Nanobody replacements against a GIY-YIG domain-containing protein

Target, a GIY-YIG domain-containing protein: MNYTYILRCADGSLYCGWTNHLDKRIEAHNLGKGAKYTKGRRPVTLAYYEEFTTREEAMKREAAIKRLSRQEKLKLID

Starting binder, a 125-residue nanobody (VHH): EVQLLESGGGEVQPGGSLRLSCAASGFTFSSKAMSWYRQAPGKQREWVSTINSLGNTKYAESVKGRFTISRDNAKNTLYLQMSSLRAEDTAVYYCAKTPAGTGLQPLPAENITYWGQGTLVTVKP

Here is the predicted structure of the unmutated complex.
């Protein structure tokens, strides 16, 4: 299973990614092994995710979410 | 403010049945996946079941065939019908808002932000 996700960072910013191991990926972010953006903004929490059977769907959705404004991302998180 | 309020717990004999309810407010209930977790004395809180916004369900192996998760979106209410109860089902049961709409992936309890207060289910020896 593949996932597109939004993290809420410690400074309140939102980070979007994709993974095939959601819980391990969140743990990696909080250990400072996830992404440069989140390393200095830890701890992060999982704010939102969507589940897909294919990697291609998850990556396409990640790209789409990254184009959203902060307000639009917040509406997904609701 | 997200609020989750469980009810329906109580004492029951082995083999008995109970129906738990969780009243939800403060978010768009119909668009979110919802879960039940449970915590037995001295144990970690463990995932029991999830229902997504489409009505698809997933169960922990230990409860499969005995528990049924359901939802009523008009009443913003999550349910857990428990049957064939056993002593090992004794626990506090928690309603959880998961951060997903259609996902069914069981999440470790540490990834869950919003919990109800819990309702106690005791299966007598």
């Amino acid at each position: 299973m593949n996932y597109t996700y939004i993290l809420r960072c410690a400074d309140g910013s939102l980070y979007c990614g994709w993974t095939n191991h959601l819980d391990k990926r969140i743990e990696a972010h909080n250990l400072g092994k996830g992404a440069k953006y989140t390393k200095g903004r830890r701890p992060v929490t999982l704010a939102y995710y969507e589940e897909f059977t294919t990697r291609e769907e998850a990556m396409k959705r990640e790209a789409a979410i990254k184009r959203l404004s902060r307000q639009e991302k917040l509406k997904l998180i609701d | 403010e997200v609020q989750l309020l469980e009810s329906g717990g109580g004492e029951v004999q082995p083999g008995g049945s109970l129906r738990l309810s969780c009243a939800a407010s403060g978010f768009t209930f119909s668009s979110k996946a919802m879960s039940w977790y449970r915590q037995a004395p001295g144990k970690q809180r463990e995932w029991v079941s999830t229902i997504n916004s489409l009505g698809n369900t997933k169960y922990a192996e230990s409860v499969k065939g005995r528990f049924t998760i359901s939802r009523d979106n008009a009443k913003n209410t999550l349910y857990l019908q428990m049957s064939s109860l056993r002593a090992e089902d004794t626990a506090v049961y928690y309603c959880a808002k998961t951060p997903a709409g259609t996902g069914l992936q069981p999440l470790p309890a540490e990834n869950i932000t919003y919990w109800g207060q819990g309702t106690l289910v005791t299966v007598k020896p």

The site spans the target's strand residues Tyr3, Arg8, Leu46 to Tyr49 and Glu51, helix residues Leu22, Asp23 and Ile26, and the C-terminus around Asp78. The starting binder reaches Asp78 through CDR1 and makes its other contacts through CDR3. Numbering is sequential along each chain and follows no antibody scheme. All structures and outcomes here are computed, not measured. Each round modifies the parent sequence, the best design up to that point.

Round 1 tries K32N/Q105A, and the predicted interface is worse than that of the parent sequence. Binder Lys32 normally lies against target Asp78 and hydrogen-bonds to its backbone, while binder Gln105 packs against and hydrogen-bonds to target Tyr3. The variant cannot be placed reliably. Its shorter side chains may fall short of these partners, but the two effects cannot be separated.

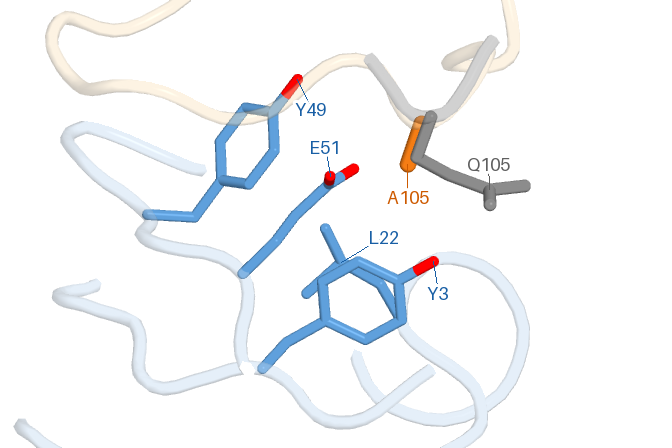
Q105A near target Tyr3, Leu22, Tyr49 and Glu51, with the old side chain gray, the new one orange and target residues blue. In every panel, a dashed line is a polar contact in that particular model; the text goes by what most predictions agree on, which may be fewer bonds.

Round 2 adds T113R, which should make binding tighter. Binder Thr113, in CDR3, has no steady contact, and the arginine sits near target Arg8. Like charges usually repel, so the contacts do not explain the gain. T113R joins the parent sequence.

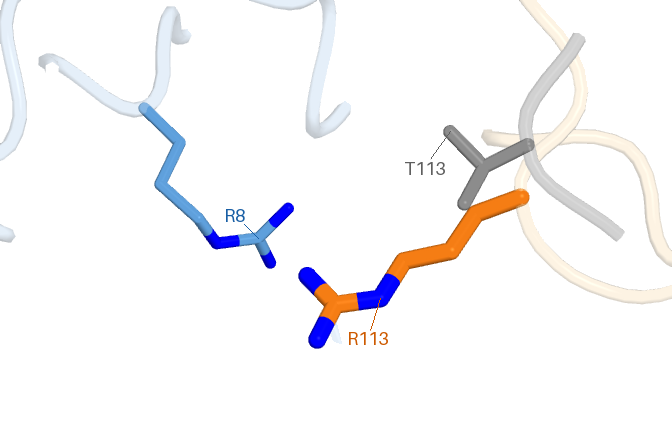
T113R beside target Arg8.

In round 3, P99M/R113N appears in the prediction to disfavor binding strongly, and no dependable pose emerges. Binder Pro99 rests on target Leu46 and shares a backbone hydrogen bond with target Tyr49. A flexible methionine may undo the loop shape that proline imposes, although the loss of binder Arg113 could also contribute.

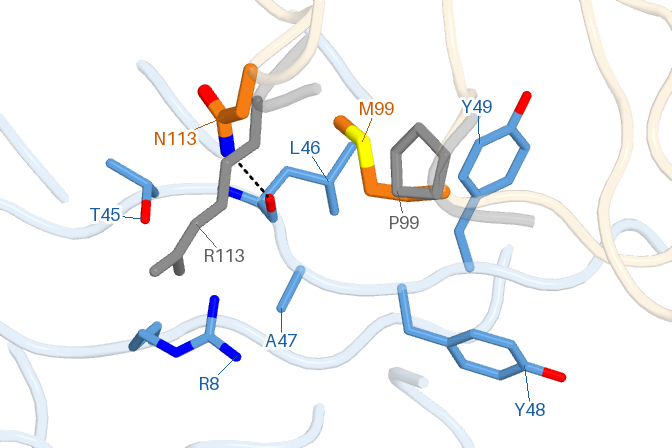
P99M/R113N with target Arg8 and Thr45 to Tyr49.

In round 4, the binder carrying G103K/Q105L shows a large loss of predicted affinity, with no clear placement. Binder Gly103 only grazes target Tyr49 and Glu51, whereas binder Gln105 lies against target Tyr3 and Tyr49. Leucine cannot keep the hydrogen bond to Tyr3, and lysine may suit the loop less well than glycine.

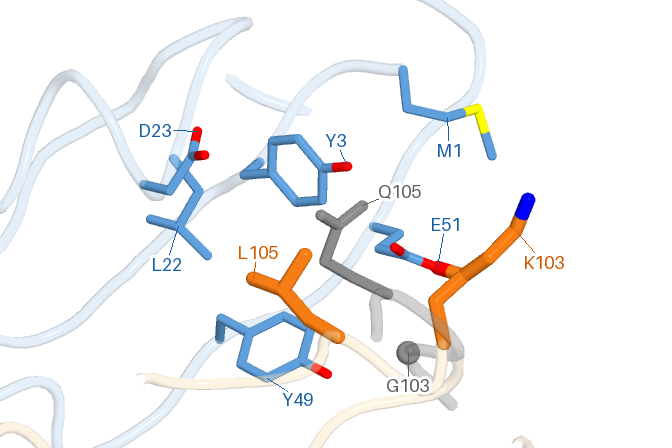
G103K/Q105L with target Tyr3, Leu22, Asp23, Tyr49 and Glu51.

With L107G in round 5, the modelled hold on the target loosens greatly. Binder Leu107 covers target Leu46 and Tyr49, and the variant has no settled pose. Glycine removes that hydrophobic cover and makes the loop more flexible, either of which could account for the loss.

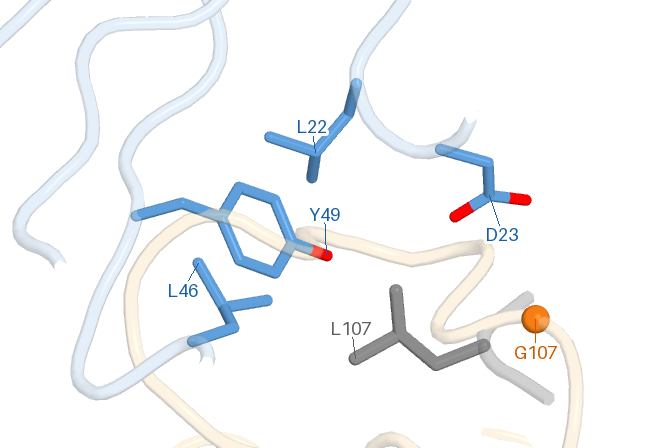
L107G laid onto the parent's pose, near target Leu22, Asp23, Leu46 and Tyr49.

Round 6 tries A100W/L104Q, giving a far worse predicted interface and an uncertain position on the target. Binder Ala100 sits against target Tyr49, where tryptophan may not fit. Binder Leu104 bonds to target Glu51 through its backbone, which glutamine could in principle still do.

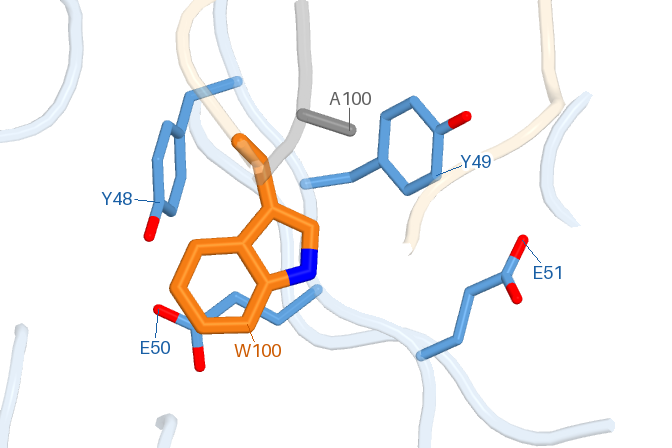
A100W with target Tyr48 to Glu51.

Adding A100V/P108N in round 7 should make binding weaker. Valine puts a branched side chain where alanine meets target Tyr49, and asparagine replaces the binder proline that leans on target Asp23. Crowding and a looser loop are both plausible, but there is no trustworthy pose to decide between them.

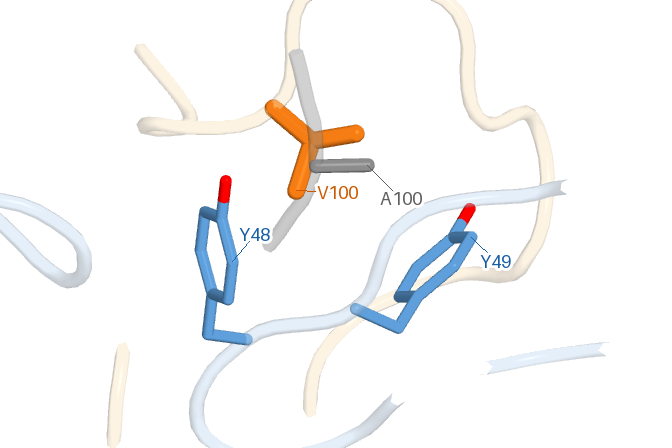
A100V with target Tyr48 and Tyr49.

Taken on its own in round 8, A100W is predicted to disfavor binding strongly. The binder again lacks a definite placement, so tryptophan does not need L104Q to cause a large loss. The likely reason is that the space against target Tyr49 fits a methyl group and little more.

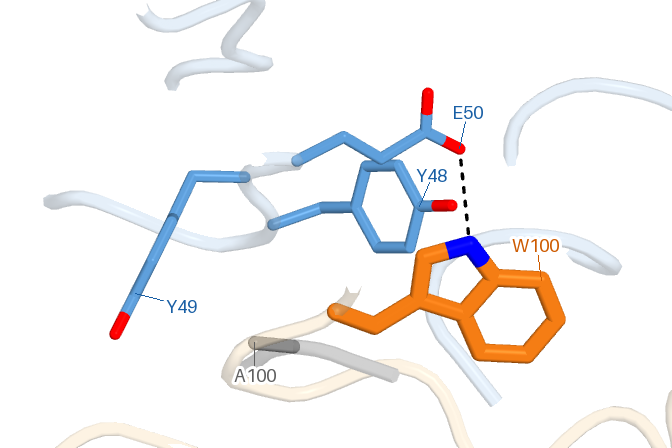
A100W with target Tyr48, Tyr49 and Glu50.

In round 9, the binder carrying Q105R/N111Y shows a gain in predicted affinity. Binder Arg105 keeps glutamine's contacts with target Tyr3 and Tyr49. It also reaches target Leu22, forms a salt bridge with Asp23 and adds a backbone hydrogen bond to Glu51. Binder Asn111 only skims target Asp23, Ile26 and Leu46, whereas tyrosine hydrogen-bonds to the first and packs against the other two.

Both larger side chains seem suited to a hydrophobic patch with an acidic edge, since each has a body that can pack and a polar tip. Binder Leu107 loses its contact with target Leu46. Neither replacement can be credited alone, and both join the parent sequence.

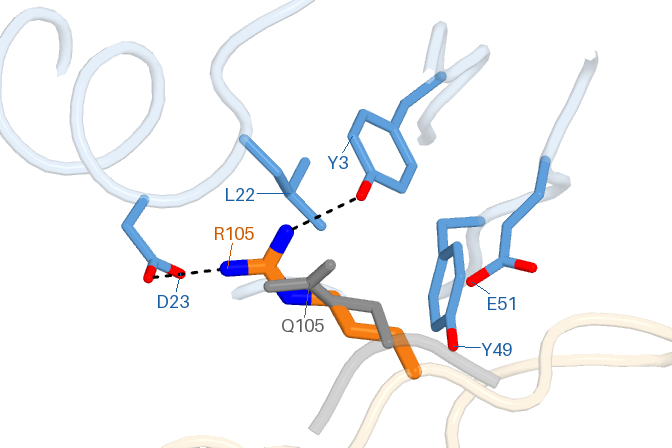
Q105R with target Tyr3, Leu22, Asp23, Tyr49 and Glu51.

In round 10, the computed outcome of P99Y/Y111K is a large loss. Binder Tyr99 touches target Leu46 and Tyr49 but lacks proline's backbone bond to Tyr49, and binder Lys111 keeps none of tyrosine's contacts. Binder Thr102 gains a bond to the backbone of target Glu51, but binder Arg105 loses target Tyr3 and Leu22, suggesting that the disturbance spreads along CDR3.

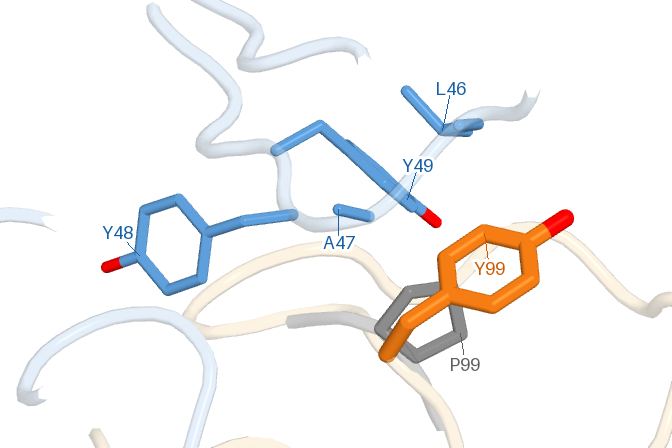
P99Y with target Leu46 to Tyr49.

With R105G in round 11, the predicted hold loosens. The backbone hydrogen bonds to target Tyr49 and Glu51 survive, but the salt bridge to Asp23, the bond to Tyr3 and the side-chain packing all disappear. The arginine side chain therefore appears to add something beyond the backbone pairing.

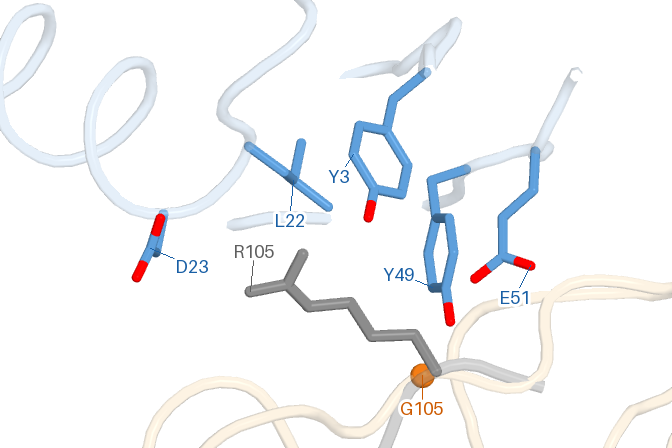
R105G with target Tyr3, Leu22, Asp23, Tyr49 and Glu51.

Round 12 tries G103A/Y111A, and the predicted interface is worse than the parent's. Binder Ala103 now packs against target Tyr49 and Glu51, while binder Pro99 and Leu107 gain contact with target Tyr49 and Leu46, respectively. Binder Ala111, however, loses target Asp23 and Ile26 and hardly reaches Leu46. The added packing apparently fails to make up for the missing tyrosine.

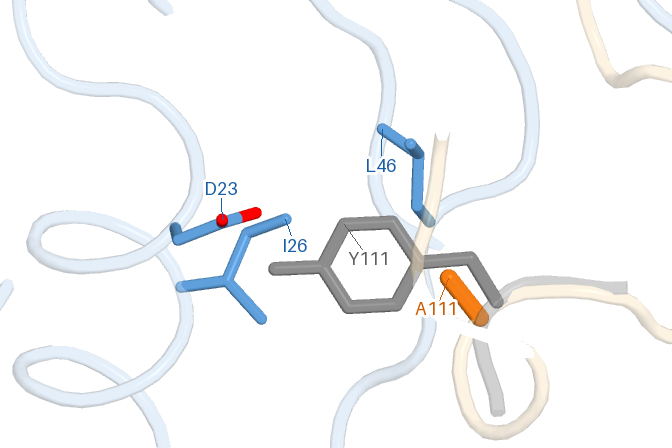
Y111A with target Asp23, Ile26 and Leu46.

Adding L104K in round 13 should make binding weaker. In this parent, binder Leu104 only brushes target Tyr49 and Glu51. Lysine makes a backbone bond to the former and a salt bridge to the latter, and binder Gly101 and Thr102 also gain hydrogen bonds. In exchange, binder Pro99 leaves target Leu46, Arg105 loses its bond to target Glu51, and Tyr111 loses its bond to target Asp23. The new charge pair may pull the loop away from more valuable contacts.

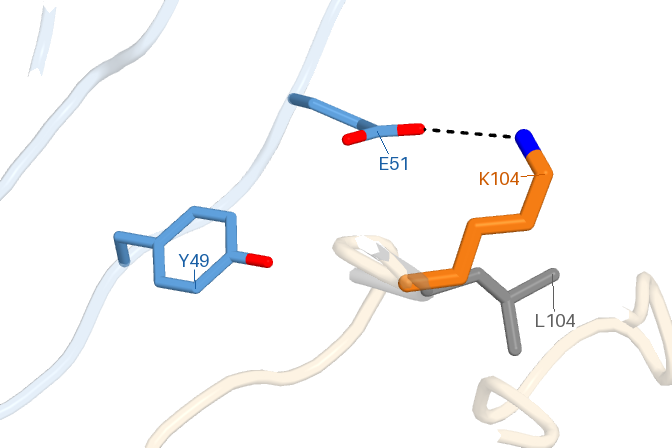
L104K with target Tyr49 and Glu51.

In round 14, T28R/A100Y is predicted to disfavor binding strongly, leaving no reliable pose. Binder Thr28 is in marginal contact with target Asp78, whose charge could suit an arginine. Tyrosine at binder position 100 probably crowds target Tyr49, as tryptophan seems to, so the effect of T28R itself is unknown.

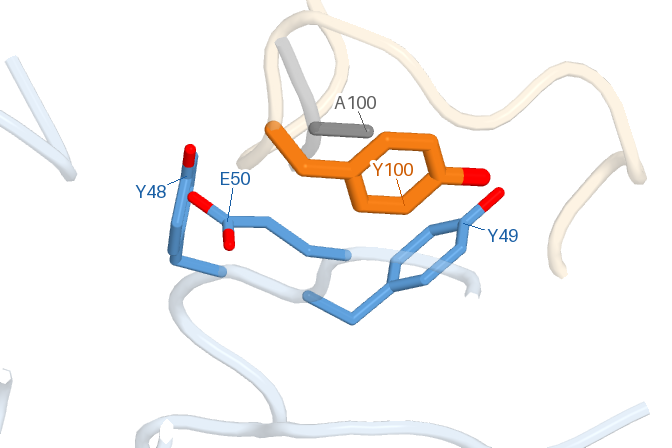
A100Y laid onto the parent's pose, near target Tyr48, Tyr49 and Glu50.

In round 15, the binder carrying K32H/P99Y shows a large loss of predicted affinity and cannot be positioned with confidence. Histidine is shorter than lysine and mostly neutral, so it is probably a poorer partner for target Asp78. Tyrosine may again disturb the backbone pairing with target Tyr49.

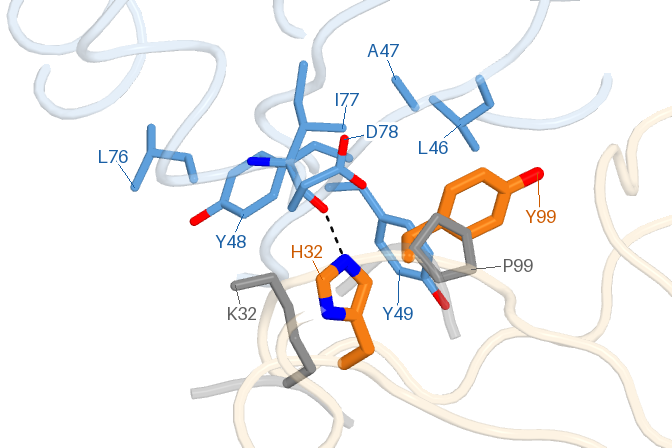
K32H/P99Y with target Leu46 to Tyr49 and Leu76 to Asp78.

In round 16, the computed outcome of G101S/R113K is an improvement. Binder Ser101, like glycine, only grazes target Tyr48 and Tyr49, and binder Lys113 keeps a positive charge near target Arg8. These essentially unchanged contacts do not explain the gain. Both replacements join the parent sequence.

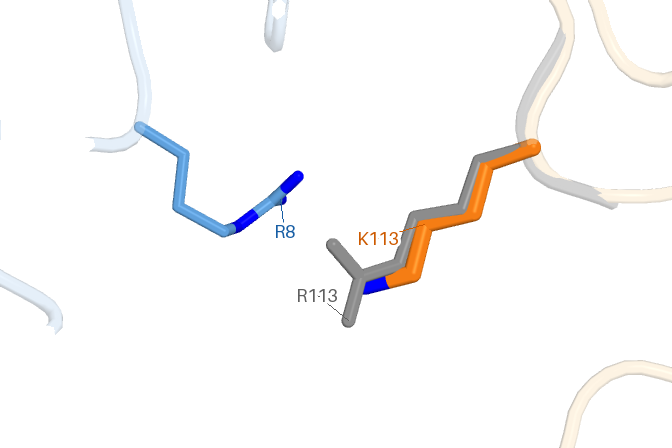
R113K beside target Arg8.

With A100V/L104F in round 17, the modelled hold loosens greatly and the pose becomes uncertain. Valine again adds bulk against target Tyr49, while phenylalanine enlarges a residue that meets target Glu51 through its backbone. Either could keep the loop from lying close to the strand.

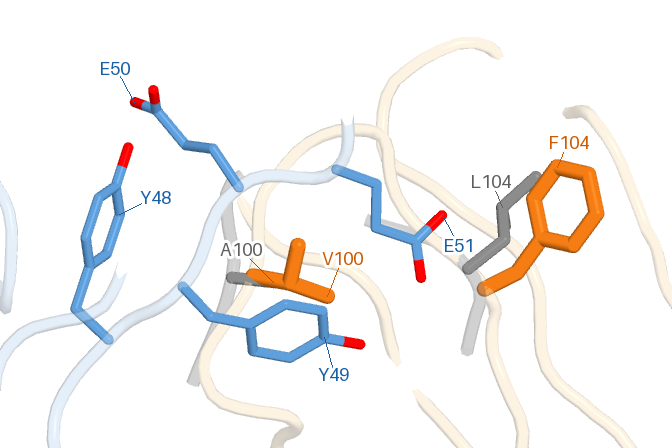
A100V/L104F with target Tyr48 to Glu51.

Round 18 tries A33V/Y111F, and the predicted interface is far worse, with no convincing placement. Phenylalanine keeps the ring that meets target Ile26 and Leu46 but lacks the hydroxyl for bonding to Asp23. Binder Ala33, in CDR1, has no steady target contact, yet valine there might disturb the nanobody's own packing, so the hydroxyl cannot take all the blame.

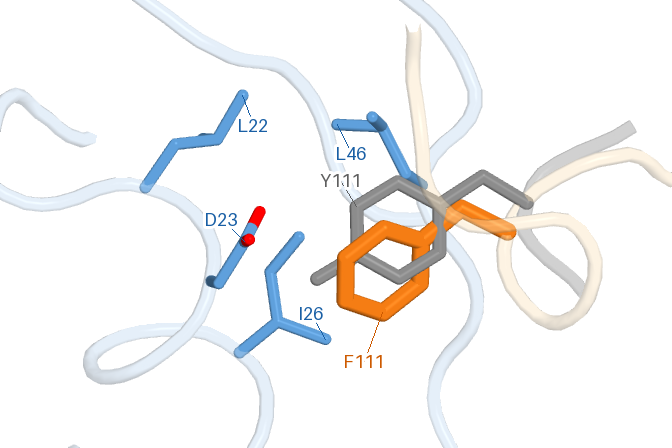
Y111F with target Leu22, Asp23, Ile26 and Leu46.

Adding R105P in round 19 should make binding much weaker. Proline still lies against target Tyr3 and Tyr49 but loses Leu22, the salt bridge to Asp23 and all of arginine's hydrogen bonds. It has no backbone NH and restricts the loop, which may explain why it costs more than glycine, where the backbone bonds survive.

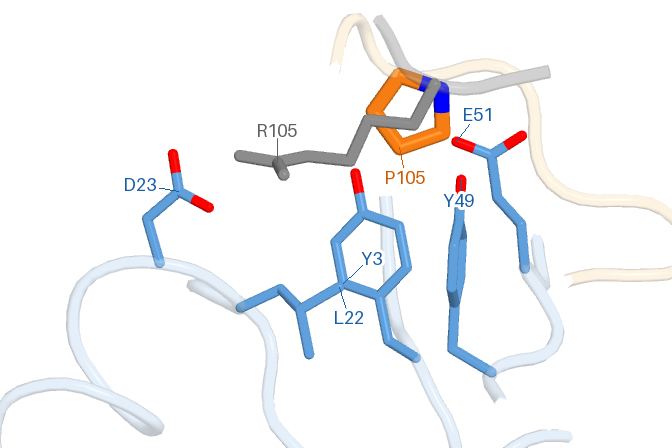
R105P with target Tyr3, Leu22, Asp23, Tyr49 and Glu51.

The best design comes from round 16 and carries G101S/Q105R/N111Y/T113K relative to the start. It is predicted to bind far better than the starting binder, with moderate confidence in the modelled interface.

Final sequence: EVQLLESGGGEVQPGGSLRLSCAASGFTFSSKAMSWYRQAPGKQREWVSTINSLGNTKYAESVKGRFTISRDNAKNTLYLQMSSLRAEDTAVYYCAKTPASTGLRPLPAEYIKYWGQGTLVTVKP

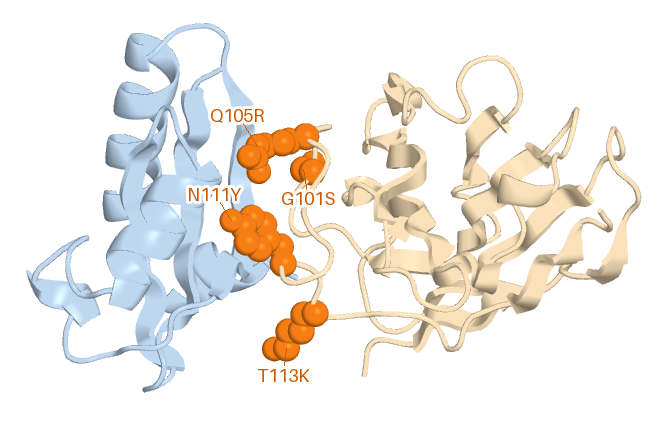
The final complex, with the target pale blue, the binder pale orange and the side chains that differ from the start as orange spheres.

The predictions favor a CDR3 that bonds through its backbone to target Tyr49 and Glu51 and covers the neighboring hydrophobic surface. At binder position 105 they favor arginine, which packs against target Tyr3, Leu22 and Tyr49 and pairs with Asp23. At 111 they favor tyrosine, which covers target Ile26 and Leu46 and also bonds to Asp23, although this position is never varied alone. Target Tyr49 is best met by a small alanine at binder position 100 and a hydrophobic leucine at 107.

Binder Pro99 against target Leu46, and binder Lys32 against target Asp78 and the Leu76 backbone, look worth keeping, on the evidence of paired replacements only. A positive residue at binder position 113 is favored for reasons the contacts do not reveal. The predictions argue against bulk at 100, glycine at 107, glycine or proline at 105, and lysine at 104, whose new salt bridge comes at the expense of existing contacts.